The surface that this nanobody covered was mostly helical, with a few loop residues alongside, and it offered a mixture of aromatic, polar and charged side chains. It belonged to a helix-turn-helix domain protein from Lactobacillales.

The target sequence: MQKMTLKTLRTLKNWRQADAAKAIDVSVNTWGNWERGKTEPTVTQAYQIATTFGVSIDDIIFLHKIAV

The starting nanobody: QVQLQESGGGLVQPGGSLRLSCAASGGTGRTLWMSWVRQAPGEGREWVSSINHDTGRTFYADSVKGRFTIARDNVKNTLYLLMDSLKSDDTAVYYCAKVTFSPGTGPSLHWGQGTQVTVSS

The predicted pose of the binder on its target:
Amino acid sequence: MQKMTLKTLRTLKNWRQADAAKAIDVSVNTWGNWERGKTEPTVTQAYQIATTFGVSIDDIIFLHKIAV
Amino acid sequence: QVQLQESGGGLVQPGGSLRLSCAASGGTGRTLWMSWVRQAPGEGREWVSSINHDTGRTFYADSVKGRFTIARDNVKNTLYLLMDSLKSDDTAVYYCAKVTFSPGTGPSLHWGQGTQVTVSS
């Protein structure tokens, strides 16, 4: 299966960041930071993201932290 | 080892109601999330609803909001999906899923075998 970023997974569903954040029970800022690579979800959160988007956790690309 | 078994599916007319159950047995660790996900023939999996076990907060896909209710019974270790105002678009196999955490093994995702819901006139 093709690997996808969180942004790609969300936009394929035609979801706003607020929709994805609500589905995972986090703030919109938290979700947005994950999309931008500023922070990463925990492994537990990654499993719930996989469930919510109907993919395997191994199919999700998580961006690394941006170095300052 | 966690085992999940769904039940309560069947054939129902549009506008009808069903209650799905997902009985959990076995396994160790703390439950963090419980979810319903459905798959129609020839389609990918579609998330339906989730409950955050720690907060009790519930979440629904827009396509089912106002019609479906997720609920849990921690004593029976059972997850429910109450489905009202069913439409033909709700026809699918419904799976329950559970995210658990155990200090020795870390987080795990578990799936049931599915129960068929068919809505036809």

Numbering ran sequentially along each chain, without an antibody scheme. At the start, the binder's CDR1 lay against target I24, D25, T44 and Q48, its CDR2 gathered mainly around D25, and its CDR3 rested on V43 and Y47. Every structure and change in binding described here was predicted, and none was measured.

## Variant 1: L109Q

We began with L109Q, in CDR3, which ranked higher than the starting design. Leucine had rested against target Y47. Glutamine kept that contact and added a hydrogen bond to target T51, while a backbone hydrogen bond appeared between binder R45 and target K13. These polar contacts may explain the gain, and the variant became the parent sequence.

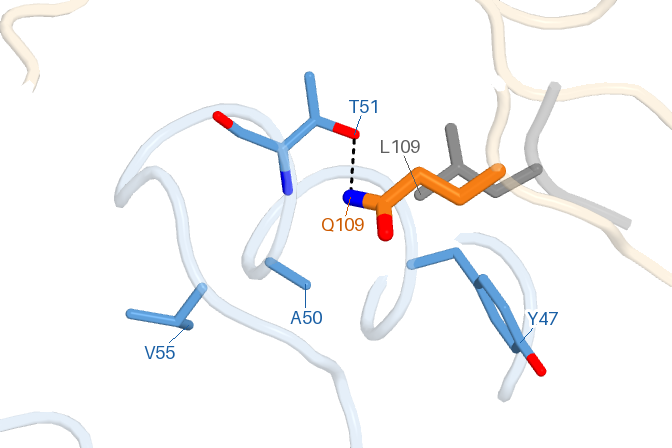
L109Q beside target Y47 and T51, with the old side chain gray, the new one orange and target residues blue. In every panel, a dashed line is a polar contact in that particular model; a bond that most other predictions lack is treated as absent in the text.

## Variant 2: V99T+S108E

V99T+S108E scored far below the parent sequence. In CDR3, V99 had leaned on target Y47 and S108 had only grazed it, but the variant could not be placed reliably. A hydroxyl and a charge may have suited that aromatic neighbourhood poorly, though their effects were not separated.

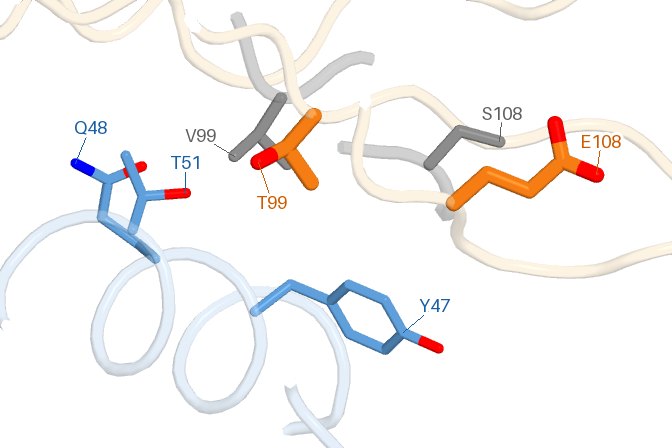
V99T+S108E with target Y47, Q48 and T51.

## Variant 3: S35Y+T55Y

With S35Y+T55Y, the design ranked much lower. S35 in CDR1 had hydrogen-bonded to target Q48, while T55 in CDR2 only brushed target D25 in this parent. No dependable binding mode emerged, perhaps because a bulky ring could not fit at one or both positions.

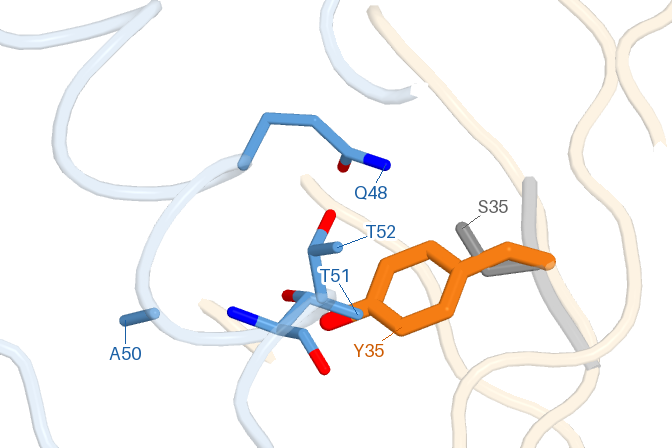
S35Y, overlaid on the earlier pose, near target Q48, T51 and T52.

## Variant 4: L32Y+W33G

The CDR1 pair L32Y+W33G was far inferior by the score. L32 had touched target T44, and W33 had spread across target I24, D25 and Q48. With one side chain enlarged and the other removed, the model found no convincing complex, and either change could have been responsible.

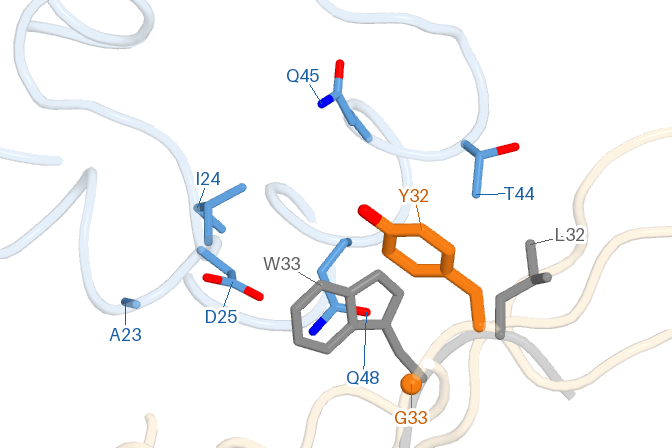
L32Y+W33G with target I24, D25, T44 and Q48.

## Variant 5: F59Y+S108L

Next came F59Y+S108L, which ranked far lower. F59 in CDR2 had lain against target K22 and D25. Tyrosine stayed on D25 and hydrogen-bonded to it but lost K22, while binder position 108 still hardly reached target Y47. The lost contact may have mattered, although these small differences did not readily explain so large a drop.

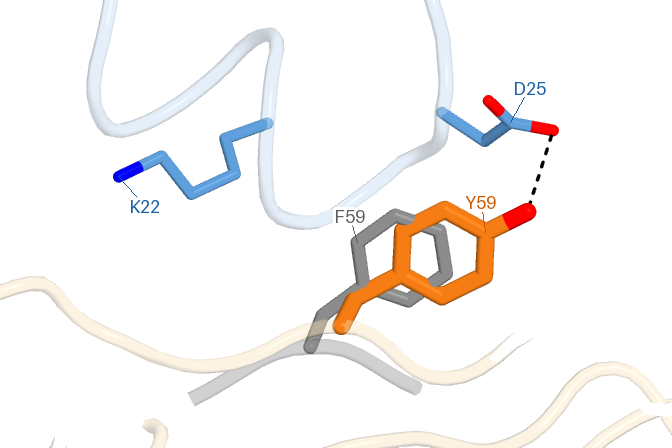
F59Y beside target K22 and D25.

## Variant 6: W33G+Q109L

W33G+Q109L scored far below the parent sequence. It removed both the ring that covered target I24, D25 and Q48 and the amide that bonded to target T51. The binder's position became uncertain, and this pair alone could not tell us which loss mattered.

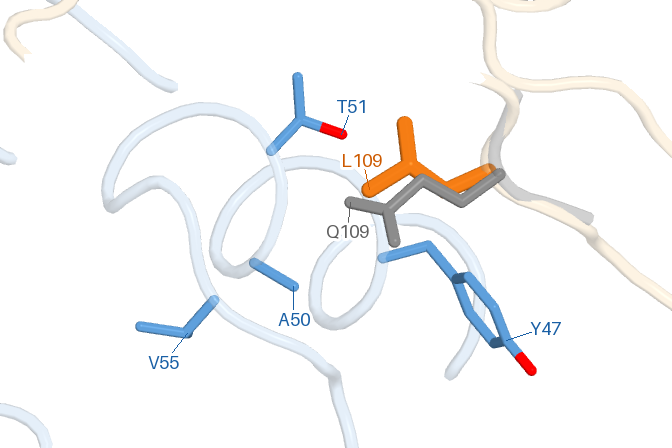
Q109L, overlaid on the earlier pose, near target Y47 and T51.

## Variant 7: W33G

On its own, W33G ranked much lower, again without a trustworthy placement. Losing the tryptophan was therefore enough to cause a large drop. Glycine has no side chain, so it presumably left a gap over target I24, D25 and Q48.

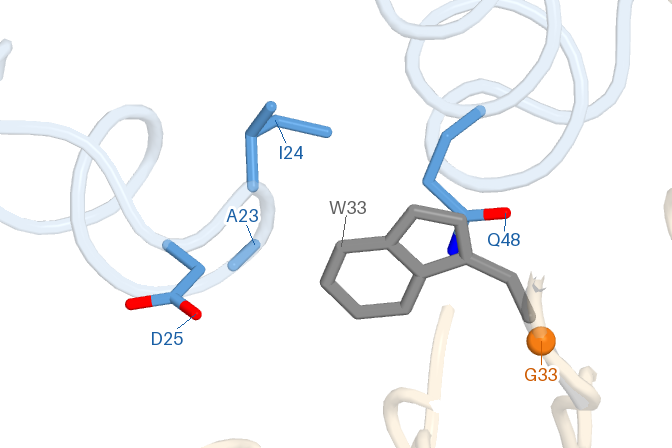
W33G, overlaid on the earlier pose, with target I24, D25 and Q48.

## Variant 8: W33H

W33H was inferior by the score, and by a wide margin. Histidine kept an aromatic ring, yet the complex was poorly defined. Its smaller, more polar ring probably could not bridge target I24, D25 and Q48 as the indole had.

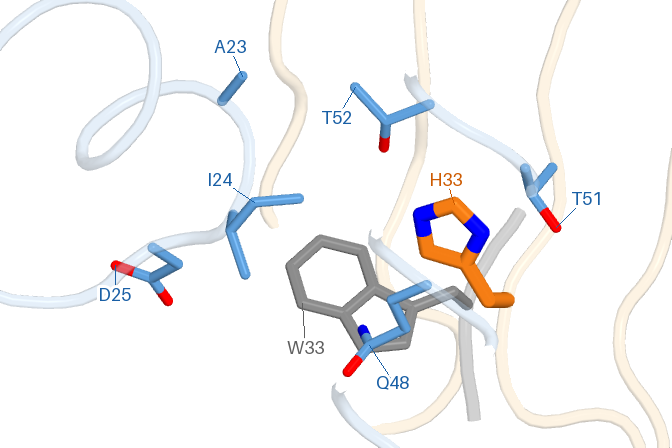
W33H among target A23, I24, D25 and Q48.

## Variant 9: N52S+V99A

The combination N52S+V99A ranked far lower. N52 in CDR2 had hydrogen-bonded to target D25, and V99 had sat against target Y47. Both replacements were shorter and may have failed to reach their partners, but there was no reliable structure in which to check.

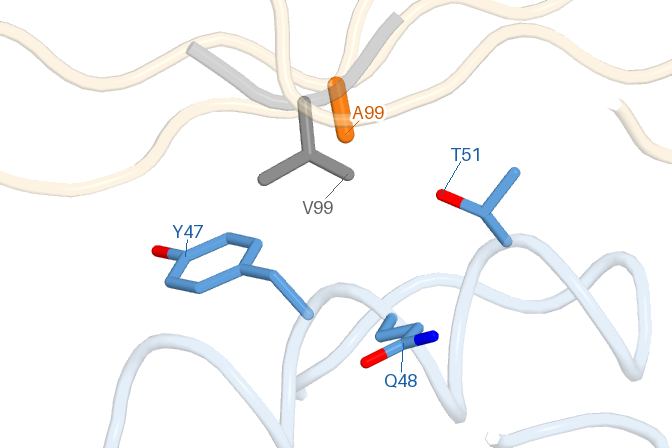
V99A near target Y47, Q48 and T51.

## Variant 10: W33L

W33L scored far below the parent sequence and left the docking unresolved. Leucine is hydrophobic but lacks the broad, flat face that tryptophan had laid on target I24, D25 and Q48. Hydrophobicity alone was apparently insufficient here.

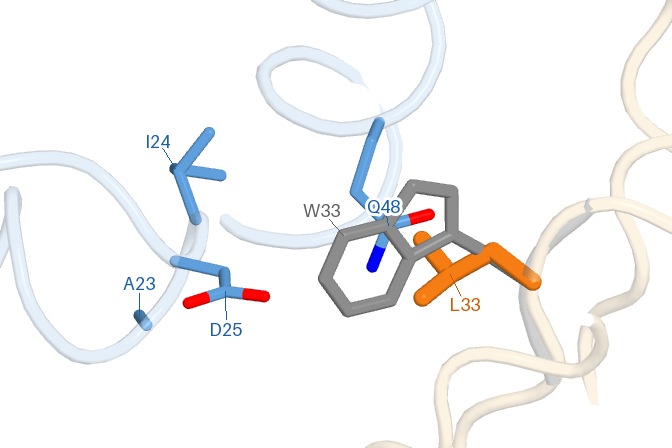
W33L, overlaid on the earlier pose, with target I24, D25 and Q48.

## Variant 11: P103E

P103E ranked about level with the parent sequence. Neither proline nor glutamate made a lasting contact with the target from this CDR3 position, which may be why such different chemistry was tolerated. The substitution was not kept, so the parent still carried only L109Q.

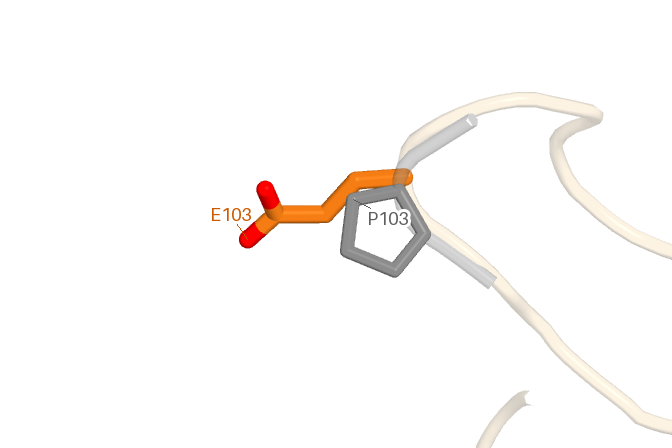
P103E, with no target residue near enough to be drawn.

## Variant 12: M34S+Q109L

M34S+Q109L scored far above the parent sequence and replaced it. The restored leucine still lay against target Y47 but gave up the bond to T51. Position 34, in CDR1, had no persistent target contact as either methionine or serine.

Elsewhere, binder T55 regained its hydrogen bond to target D25, and binder V99 reached target T44. Binder R45 lost its contacts with target K13 and G54, and binder D62 no longer sat near the like-charged target D19.

Because Q109L undid the earlier substitution, this design differed from the start only by M34S, and it ranked far higher than the start too. The serine presumably acted indirectly, perhaps by changing how its neighbours W33 and S35 and the surrounding loops were seated.

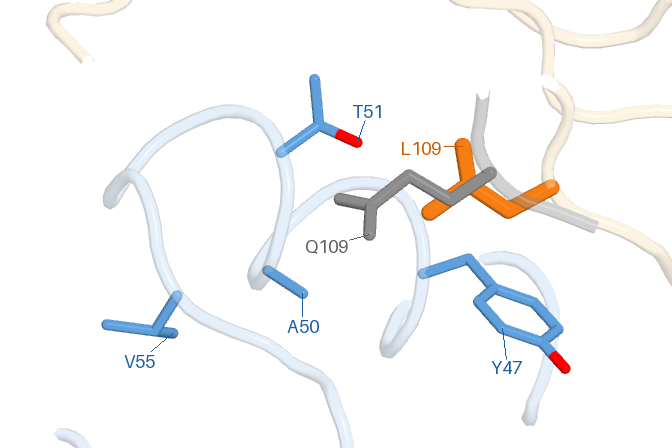
Q109L beside target Y47, A50, T51 and V55.

## Variant 13: P107A+L109Q

P107A+L109Q ranked lower than the new parent sequence. In CDR3, alanine kept proline's contacts with target V43 and Y47 and added T44, while glutamine hydrogen-bonded to target T51 and the backbone of Y47. These added contacts did not explain the decline. Losing proline's rigidity may have been costly, or glutamine may have suited this parent less well.

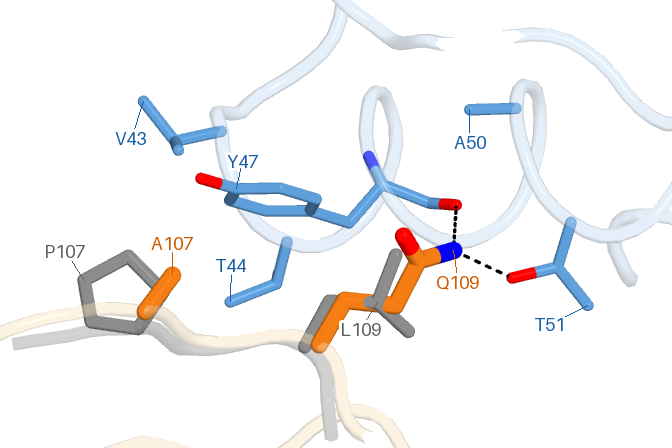
P107A+L109Q with target V43, T44, Y47 and T51.

## Variant 14: R57L+F59L

In CDR2, R57L+F59L was far inferior by the score. The salt bridge from R57 to target D25 gave way to a simple leucine contact, and L59 only skimmed target K22, A23 and D25. Binder W33 also lost target I24 and D25, and binder N52 lost its bond to D25. Together, the substitutions appeared to loosen this whole side of the interface.

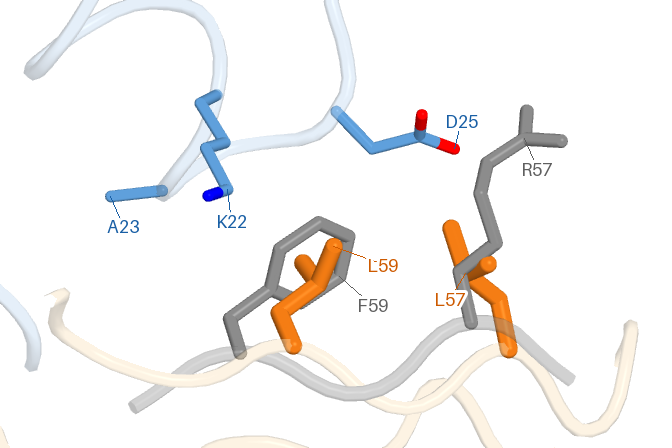
R57L+F59L with target K22, A23 and D25.

## Variant 15: S35G+T55V

S35G+T55V ranked much lower, and no clear binding arrangement was found. Each substitution removed a hydroxyl from a hydrogen-bonding residue, with S35 having engaged target Q48 and T55 target D25. Either loss could have mattered, as could the flexibility of glycine.

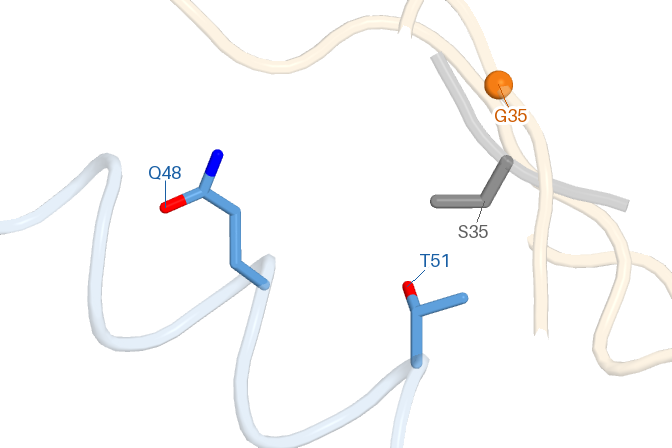
S35G near target Q48 and T51.

## Variant 16: R57F

The single substitution R57F scored below the parent sequence. Arginine had paired its positive charge with target D25, whereas phenylalanine made only glancing contact. A neutral ring offers a carboxylate little, so the missing salt bridge was the likely cost.

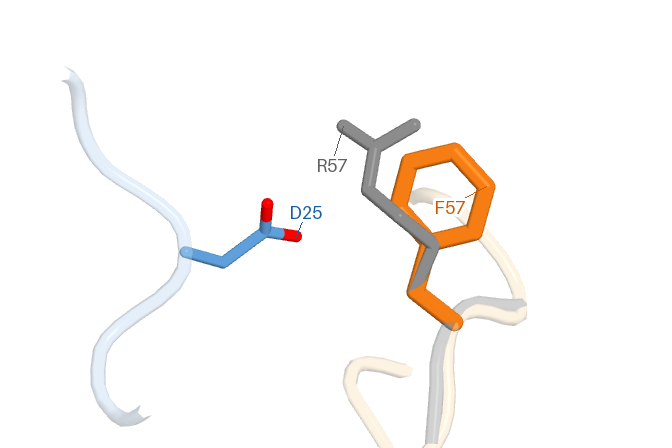
R57F beside target D25.

## Variant 17: W33Y

W33Y left the design ranking far lower. Tyrosine still met target Q48 but no longer covered I24 or D25. This suggested that tryptophan's fused rings were needed to span both parts of the site.

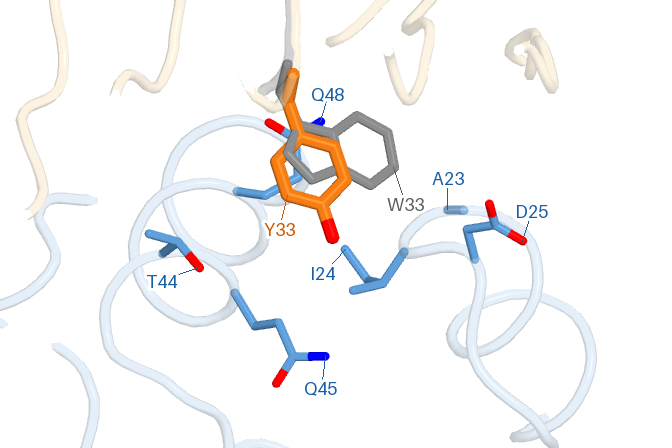
W33Y with target I24, D25, T44 and Q48.

## Variant 18: W33L

W33L, now on the M34S parent, again scored far below the sequence it came from. Without the indole across target I24, D25 and Q48, the binder had no well-supported position. Serine at 34 had evidently not eased the dependence on tryptophan.

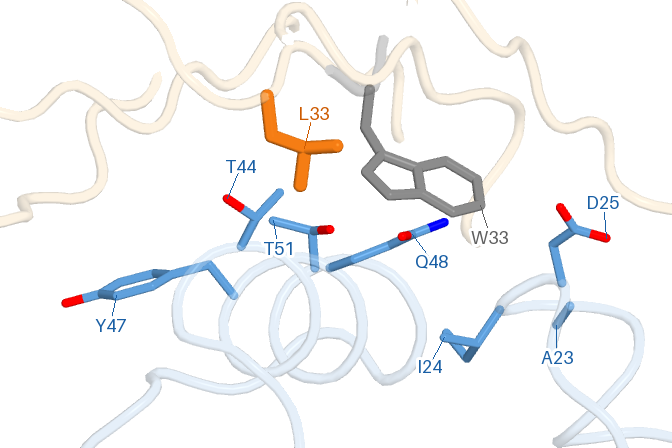
W33L among target I24, D25, Y47 and Q48.

## Variant 19: F59N

By the score, F59N was greatly inferior to the parent sequence. Asparagine kept contact with target K22 and hydrogen-bonded to its backbone, but lost the ring's contact with target D25. Binder R57 settled against D25, and binder D62 formed a salt bridge with K22 while approaching the like-charged target D19. The new polar contacts apparently could not replace the aromatic surface.

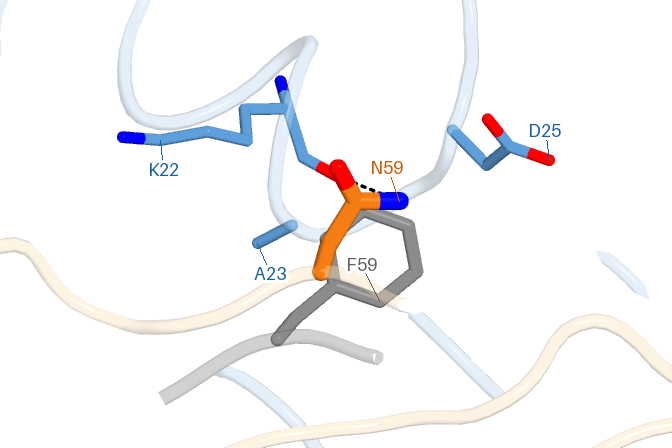
F59N with target K22, A23 and D25.

## The final design and what the target favored

The best design overall was variant 12, which carried M34S as its only net substitution and ranked far higher than the start, with a confidently predicted interface.

Its sequence: QVQLQESGGGLVQPGGSLRLSCAASGGTGRTLWSSWVRQAPGEGREWVSSINHDTGRTFYADSVKGRFTIARDNVKNTLYLLMDSLKSDDTAVYYCAKVTFSPGTGPSLHWGQGTQVTVSS

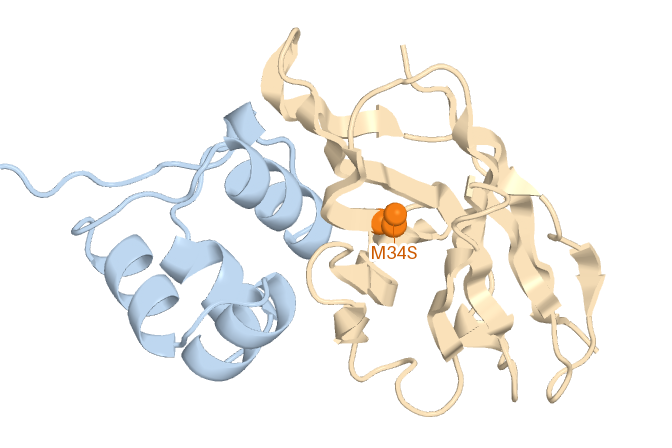
The whole final complex, with the target pale blue, the binder pale orange and the M34S side chain as orange spheres.

So what did this target want from a binder? Most clearly, the predictions favored tryptophan at binder position 33, spanning target I24, D25 and Q48. Glycine, histidine, leucine and tyrosine all fell far short. Next door, they favored serine over methionine at 34, despite its lack of a steady target contact.

Around target D25, they favored a positive side chain at binder 57 and phenylalanine at 59. The best design also kept small hydrogen-bonding residues, with binder N52 and T55 facing D25 and binder S35 and S50 facing target Q48. Nonpolar binder L32, V99, P107 and L109 covered the target patch of V43, T44 and Y47, although glutamine at 109 had helped in the starting background. The binder's framework W47 lay on target W15 and T52. Evidence for most of these supporting positions was weaker, since they were changed only in pairs or not at all.

The predictions argued against shrinking W33, removing the charge of R57 or trading the ring of F59 for a small polar group. They also argued against judging a design by its new hydrogen bonds, because several variants gained them and still ranked lower.